# A two-helix minibinder against a Fodinibius lipoprotein

Target, a Fodinibius lipoprotein (possibly one domain of it): MRLFLYTITAFALIIGCASSSQKSDNVESYENLVTIQKPDDEPHQQSKVYIDSVKKVTNNDELALVINGTFPDACTKLQHVTHRTAGDSLYLDIKAWRNPDMMCSQVLTPFSYVYDSITEKELNSHAEVIINGSSYSL

Starting binder, 68 residues: QHHQSSVEEDLQLLQVIMQAVMRRYRRRRRQLAQGDAAAAELIEQDEEVLRLLMRIYMRIMRRSQQQQ

Co-folded model of the target and the binder:
């Protein structure tokens, strides 16, 4: 318990110092960063996900994609993110779900997700990515 | 600088993302301390995200040092 807390605390000190010297609205936009949440045995139906932008993290050694998107309601969660290559294209498959039995606000809900299950070779070999049928520039 | 992000830009983006998650993490810890038991699972998710972001950060740092 305390070792993990000390690790987080030490990391916060480093970030805190940098944060005081830099101000950006981008920090607030990433407060909606999500993780994969599988439905398990909960009632679920597929939900739509809108992708607003994709950014690479790192130069020619691509290590992750930062995906910014929007859910159609407050109950939608990411189910999985996977990728494949076909021909000259990189494809991402992003699926989301919601419990149809929950009462949910029908409010567009921004999210961000960091996808790191892609190799630098795959990421560097393509200038565009196709996400759920739409094309984005990397 | 006109077509690719630099190591410094990538580290800066990661720092911004980590700052946002750390702010949320601290808020959720306060909520847990005030009796919001639902925050416990969200805190655990934030801890996993922070570990992931740190691994990516350190990998970028290590690769930049390999050029020396």
């Amino acid at each position: 318990m305390r070792l993990f807390l000390y690790t987080i605390t030490a990391f916060a000190l480093i970030i805190g110092c940098a944060s005081s010297s830099q101000k950006s609205d981008n920090v607030e936009s990433y407060e909606n960063l999500v993780t994969i949440q599988k439905p398990d045995d909960e009632p679920h139906q597929q939900s739509k996900v809108y992708i607003d932008s994709v950014k690479k993290v790192t130069n020619n050694d691509e290590l992750a994609l930062v995906i910014n998107g929007t859910f159609p309601d407050a109950c939608t969660k990411l189910q999985h993110v996977t990728h494949r290559t076909a021909g000259d294209s990189l494809y991402l498959d992003i699926k989301a779900w919601r419990n149809p039995d929950m009462m949910c606000s029908q409010v567009l809900t921004p999210f961000s997700y960091v996808y790191d299950s892609i190799t630098e070779k795959e990421l560097n070999s393509h200038a565009e990515v196709i996400i759920n049928g739409s094309s984005y520039s990397l | 600088q006109h077509h690719q992000s630099s190591v410094e830009e990538d580290l800066q983006l990661l720092q911004v993302i980590m700052q946002a998650v750390m702010r949320r993490y601290r808020r959720r810890r306060r909520q847990l301390a005030q009796g919001d038991a639902a925050a416990a699972e969200l805190i655990e998710q934030d801890e996993e995200v922070l570990r992931l972001l740190m691994r990516i950060y350190m990998r970028i740092m290590r690769r930049s040092q390999q050029q020396q």

The site combined the target's hydrophobic N-terminal helix (Phe4 to Ile15), a loop carrying Tyr30, Glu31 and Leu33, and strands bearing Val57, Val66 and Val114. The target's acidic Asp61, Glu62 and Asp116 bordered those strands. All structures and outcomes here were computed rather than measured, so real binding may differ.

Each variant made two replacements in the binder and was compared with the baseline, the best design up to that point. Replacements were carried forward only where stated.

## The target's N-terminal helix, central loop and strand edge

The first variant combined Arg24→Thr and Met54→Tyr. Arg24, in binder helix 1, had hydrogen-bonded to the backbone of target Glu31 and Leu33, while Met54, in helix 2, had rested on target Phe11. Predicted recognition of the target was far poorer than in the baseline. No reliable pose emerged. Threonine was probably too short to reach the loop backbone, and tyrosine may have crowded the target helix.

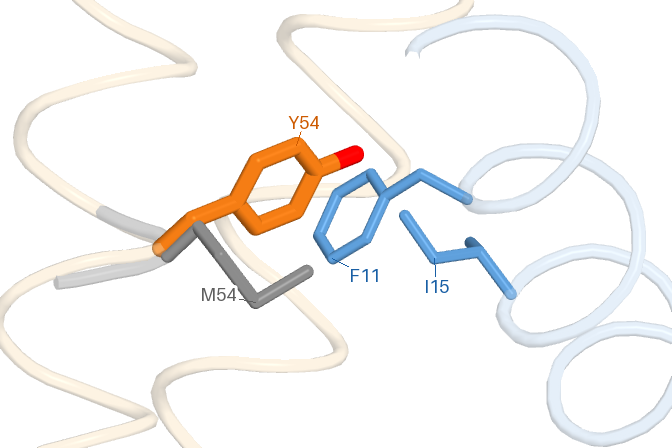
Met54→Tyr laid onto the earlier pose, with the old side chain gray, the new one orange, and target Phe11 and Ile15 blue. In every panel, a dashed line is a polar contact in that particular model; a bond that most other predictions lack is treated as absent in the text.

Gln45→Leu came with Ile60→Lys. Gln45 had grazed target Thr35 and Gln37, and Ile60 had leaned on target Thr58. Introduced into this binder, the pair was a predicted setback for binding. The binder's placement became uncertain, perhaps because a charge replaced a nonpolar contact or because leucine suited its polar neighbors poorly.

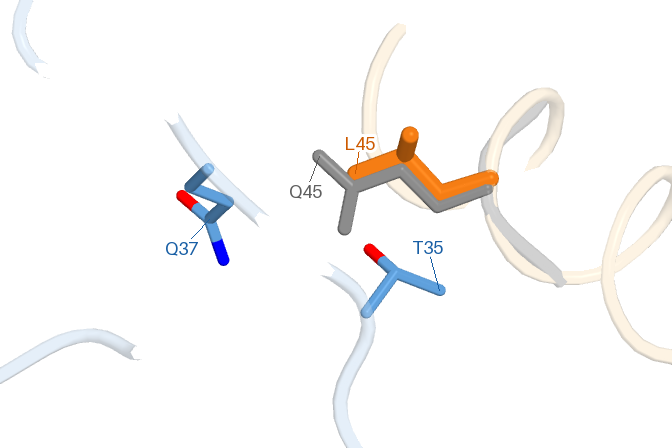
Gln45→Leu laid onto the earlier pose beside target Thr35 and Gln37.

Glu47→Leu changed a residue with no steady partner, and Leu50→Phe one that lay against target Ile8. Together they were expected to lower affinity. The complex could not be modelled with confidence, but an aromatic ring may have been too bulky beside the target helix.

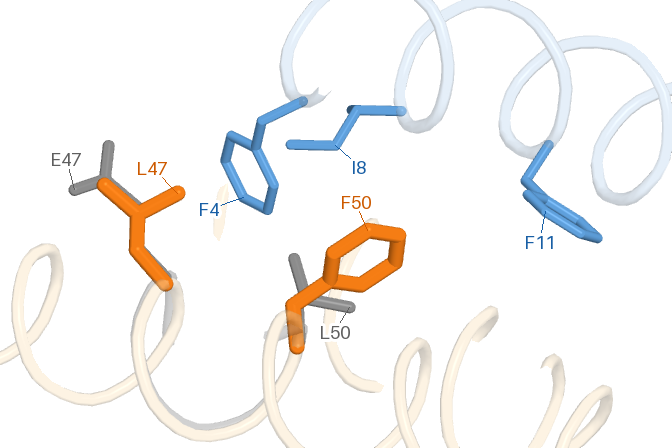
Leu50→Phe and Glu47→Leu with target Phe4, Ile8 and Phe11.

Arg23→Leu was paired with Arg59→Lys. Arg23 had touched target Val27 and formed a salt bridge with target Glu31, while Arg59 had met target Leu63. This binder was predicted to roughly match the baseline. Leu23 only brushed target Val27, Lys59 only brushed target Asn59 and Glu62, and binder Arg27 also lost its bridge to target Glu31. These salt bridges apparently contributed little here, as is common for exposed ion pairs.

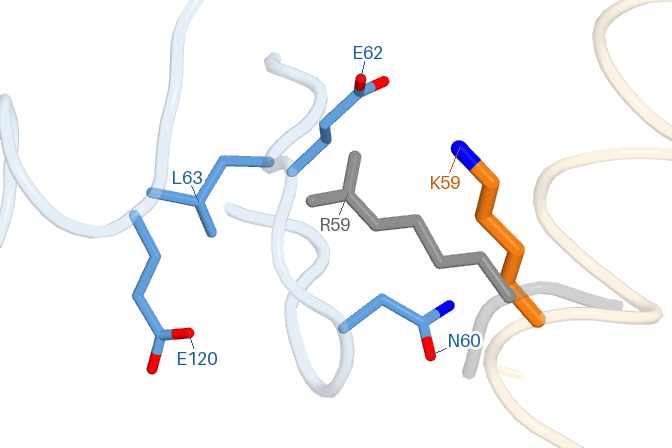
Arg59→Lys with target Asn60, Glu62, Leu63 and Glu120.

Ile17→Leu and Arg24→Ile altered a contact with target Tyr30 and Val66 and the hydrogen bonds to the target's loop backbone, respectively. The modelled interaction suffered greatly, leaving no dependable pose. An isoleucine side chain cannot donate arginine's hydrogen bonds, a plausible cause, although leucine's different branching may also have mattered.

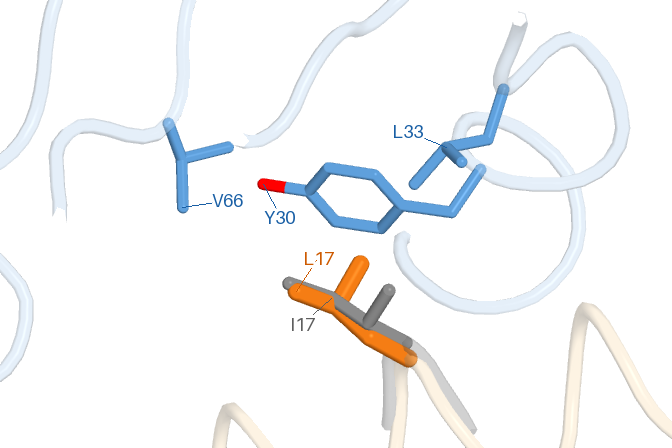
Ile17→Leu laid onto the earlier pose among target Tyr30, Leu33 and Val66.

The next variant carried Gln4→Met and Leu53→Tyr. Gln4 had scarcely reached target Asn59, whereas Leu53 had sat against target Val114. Following these replacements, the complex showed impaired binding in the prediction. Its geometry was unresolved, but tyrosine may have been too large or polar for the space leucine had filled.

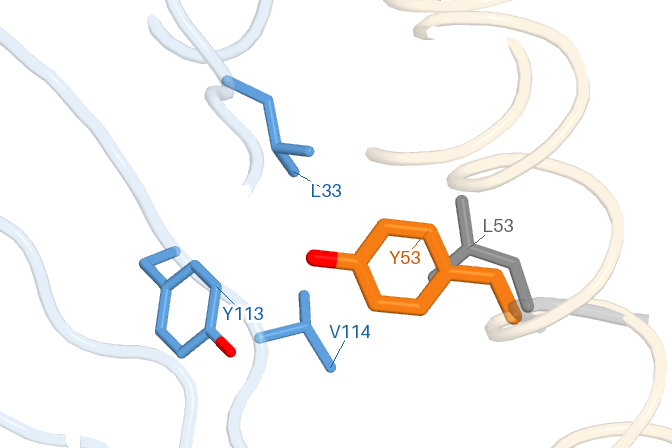
Leu53→Tyr laid onto the earlier pose near target Leu33, Tyr113 and Val114.

Asp10→Gln came with Arg63→Lys. Asp10 had touched target Val57 and Thr58 and hydrogen-bonded to the backbone of target Thr58 and Asn59. Arg63 had contacted target Asp61 and formed a salt bridge with target Glu120. Predicted recognition was about equal to the baseline's. Gln10 kept all but the Asn59 bond, Lys63 moved to target Asn59 and Asn60, and binder Leu52 and Met54 picked up target Val114 and Ile8, respectively. Gains and losses may have cancelled.

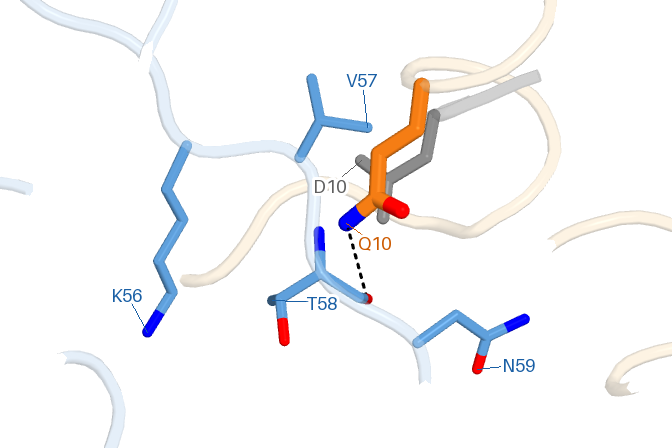
Asp10→Gln with target Lys56, Val57, Thr58 and Asn59.

Arg24→Ser and Leu50→Tyr changed the residues that held the target's loop backbone and Ile8, respectively. They were a large predicted setback for binding, with no trustworthy placement. Serine probably could not span the distance to the loop, and tyrosine, like phenylalanine before it, may have overfilled position 50.

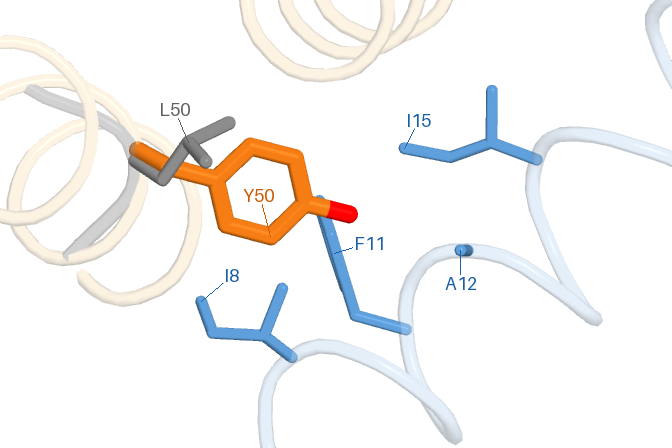
Leu50→Tyr laid onto the earlier pose beside target Ile8, Phe11, Ala12 and Ile15.

## The surface around target Leu33 and Val114

Arg24→Met was combined with Leu52→Arg. Arg24 had bonded to the backbone of target Glu31 and Leu33, and Leu52 had lain against target Asp116. The pair was expected to lower affinity. Without a reliable pose, there was no evidence that Arg52 paired with the nearby acid. Methionine offers length but no side-chain donor, again suggesting a role for the hydrogen bonds of Arg24, although that residue was never replaced alone.

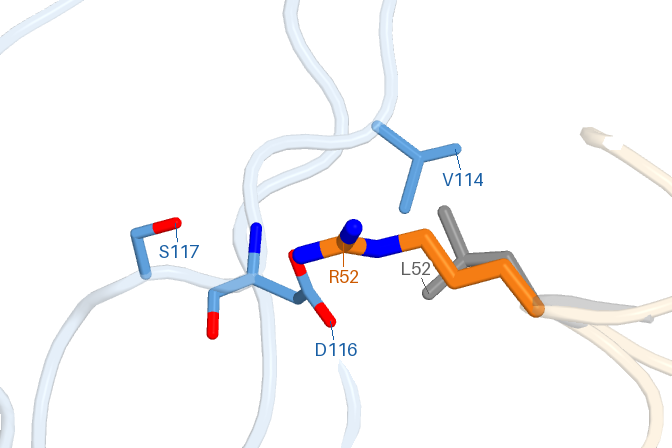
Leu52→Arg laid onto the earlier pose near target Val114, Asp116 and Ser117.

Ile17→Met was combined with Leu52→Gln. Ile17 had touched target Tyr30 and Val66, and Leu52 target Asp116. This binder was predicted to outbind the baseline, and both replacements were carried forward. Met17 kept the old partners and added target Leu33 and Val114, while Gln52 hydrogen-bonded to the backbone of target Val114. Elsewhere the binder gained packing against target Ile8, Val34 and Thr35, while its Leu14 left target Val57. Flexible methionine may have filled the hydrophobic patch more fully, and glutamine may have satisfied an exposed backbone group, but their contributions could not be separated.

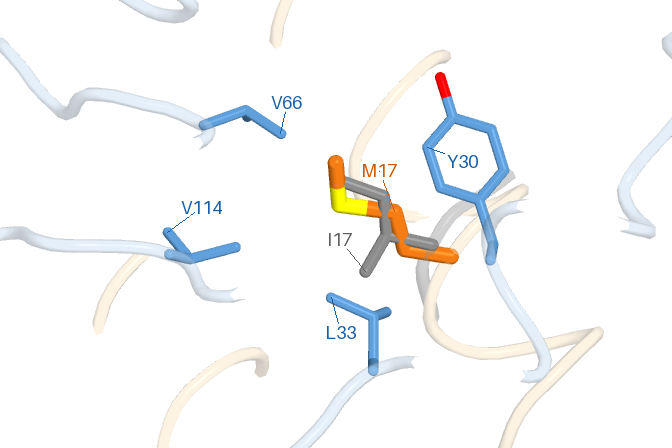
Ile17→Met with target Tyr30, Leu33, Val66 and Val114.

Val49→Thr and Gln52→Asn followed. Val49 had covered target Leu33, Val34 and Thr35, and Gln52 had held the backbone of target Val114. The computed interaction suffered. Thr49 retained only target Leu33, and Asn52 had no stable partner. Asparagine, one methylene shorter, probably fell short of the backbone, while threonine offered less nonpolar surface than valine.

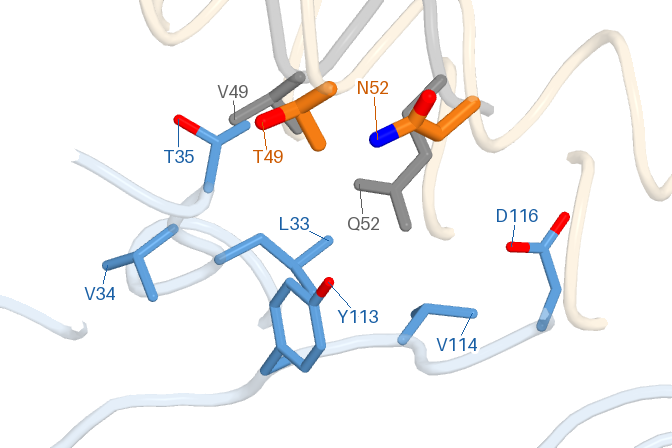
Val49→Thr and Gln52→Asn with target Leu33, Val34, Thr35 and Val114.

## The target's turn from Val57 to Glu62

Gln12→Leu changed a residue with no lasting target contact, and Ile60→Phe one that touched target Thr58 and Glu62 in this baseline. Following these replacements, the complex showed improved predicted binding, and both were kept. Phe60 spread across target Val57, Thr58, Asn59 and Glu62 and made a backbone hydrogen bond to that asparagine. Binder Leu13 gained target Lys55, although Asp10 stopped packing against target Thr58 and some contacts with target Asp61 were lost. Leu12 still had no steady partner, so the broad ring was the likelier explanation, though it was not tested alone.

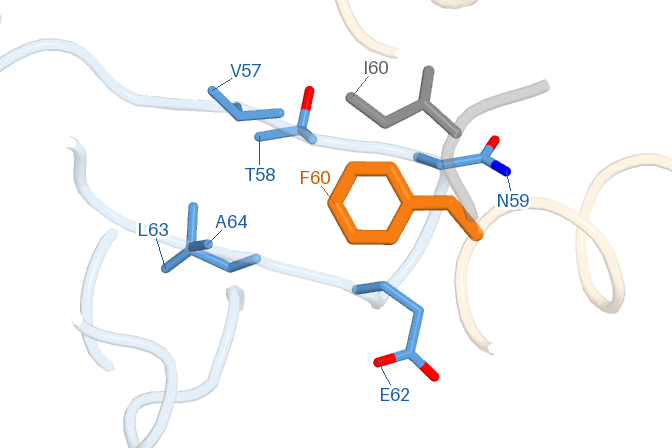
Ile60→Phe with target Val57, Thr58, Asn59 and Glu62.

Arg55→Asn came with Phe60→Leu. Arg55 had formed a salt bridge with target Asp116, and Phe60 had covered the target's turn. The pair was expected to lower affinity sharply. Asn55 had no steady contact, Leu60 merely grazed target Thr58, and binder Leu13 and Leu53 left target Lys55 and Val114, respectively. New packing elsewhere apparently could not make up for losing both the charge pair and the ring.

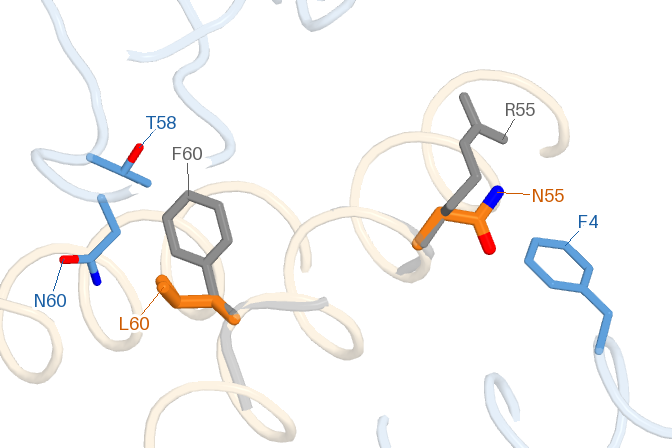
Phe60→Leu and Arg55→Asn near target Phe4, Thr58 and Asn60, with the old binder laid onto the new pose.

Ala37→Glu changed a residue without a regular partner, while Phe60→Val again changed the one covering the turn. This binder was predicted to underperform the baseline by a wide margin. Glu37 found no partner either, Val60 only skimmed target Thr58 and Glu62, and binder Arg59 lost its salt bridge to the latter. Valine was probably too small to span the turn.

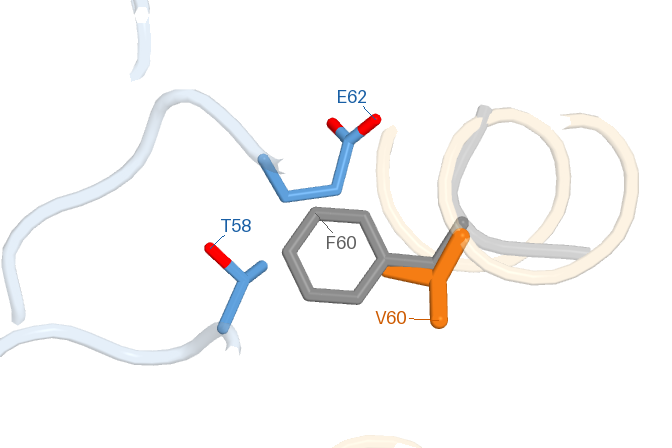
Phe60→Val near target Thr58 and Glu62, with the old binder laid onto the new pose.

Arg59→Gln was paired with Arg63→Glu. Arg59 had formed salt bridges with target Glu62 and Asp116, and Arg63 with target Asp61 and Glu62. The modelled interaction suffered severely, and no convincing pose remained. Removing two positive charges and adding a negative one likely turned attraction to this acidic patch into repulsion.

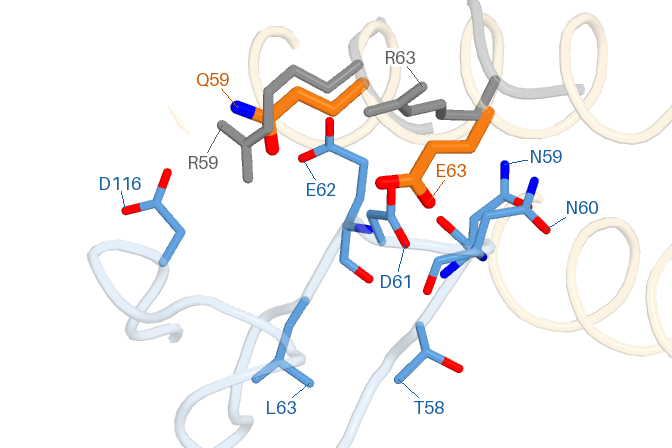
Arg59→Gln and Arg63→Glu laid onto the earlier pose near target Asp61, Glu62 and Asp116.

Phe60→Arg came with Ser64→Thr. Phe60 had lain across the turn, and Ser64 had hydrogen-bonded to target Asn59. Predicted recognition was far poorer than in the baseline. Arg60 formed a salt bridge with target Asp61 and touched target Leu63, while Thr64 had no steady contact. More distant contacts with target Glu31, Lys55 and Val66 also disappeared. The new ion pair seemingly could not substitute for the ring's packing and the serine's hydrogen bond.

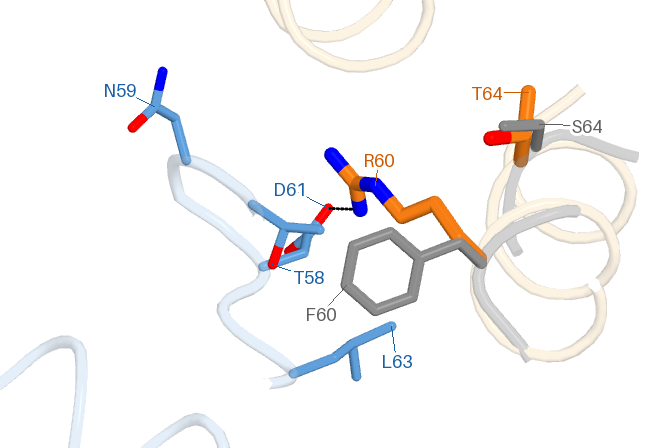
Phe60→Arg and Ser64→Thr near target Thr58, Asn59, Asp61 and Leu63, with the old binder laid onto the new pose.

## The target backbone at Val34 and Thr58

Asp10→Gln appeared again, now with Val49→Gln. Asp10 had touched target Val57 and bonded to the backbone of target Thr58, while Val49 had rested on target Val34 and Thr35. The pair was a predicted improvement for binding, and both were kept. Gln10 preserved the aspartate's contacts. Gln49 stayed against target Thr35 and added a hydrogen bond to the backbone of target Val34, although binder Leu53 left target Val114. The new bond was a plausible cause, since the earlier Gln10 variant had been neutral, but that variant differed in both background and second replacement.

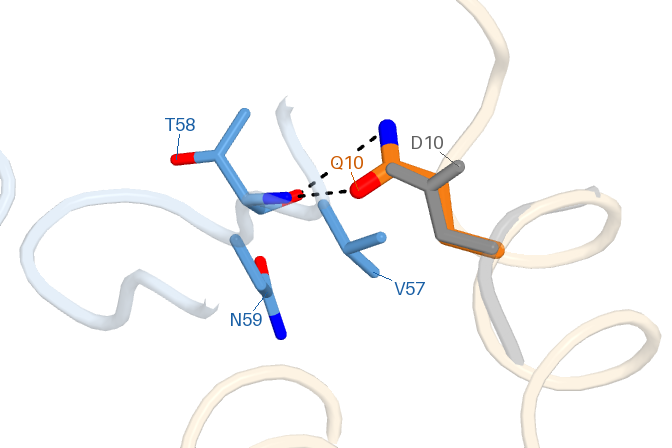
Asp10→Gln near target Val57, Thr58 and Asn59, with the old binder laid onto the new pose.

## The whole interface

That variant was the best design overall: QHHQSSVEEQLLLLQVMMQAVMRRYRRRRRQLAQGDAAAAELIEQDEEQLRQLMRIYMRFMRRSQQQQ

It carried Asp10→Gln, Gln12→Leu, Ile17→Met, Val49→Gln, Leu52→Gln and Ile60→Phe. Its interface was confidently modelled, and it was predicted to bind far better than the starting binder.

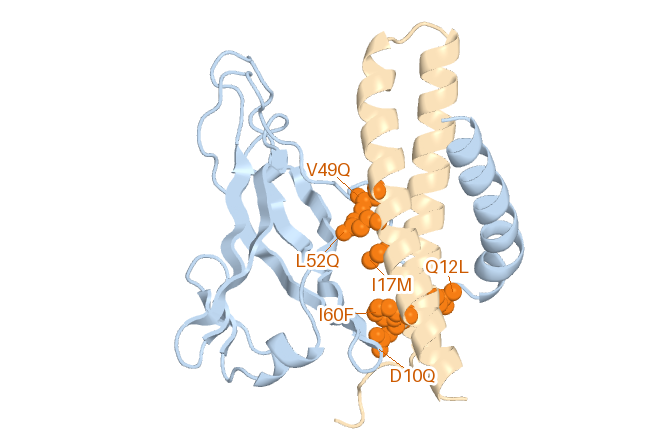
The final complex, with the target pale blue, the binder pale orange, and side chains that differ from the start as orange spheres.

Because replacements always came in pairs, preferences at single positions remained inferences. The predictions favored two hydrophobic anchors on the binder: a flexible methionine at 17 against target Tyr30, Leu33 and Val66, and a phenylalanine at 60 across the turn. They also favored polar side chains that reached the target's backbone, namely Arg24 to target Glu31 and Leu33, Gln49 to target Val34, and Gln52 to target Val114. Either aspartate or glutamine served at binder position 10. Positive charges at binder positions 55, 59 and 63 complemented target Asp61, Glu62 and Asp116, while binder Leu50 and Met54 suited the target's N-terminal helix.

The predictions disfavored variants that removed Arg24, shortened Gln52, put aromatic rings at binder positions 50, 53 or 54, placed a smaller or charged residue at 60, or took away the positive charges facing the target's acidic patch.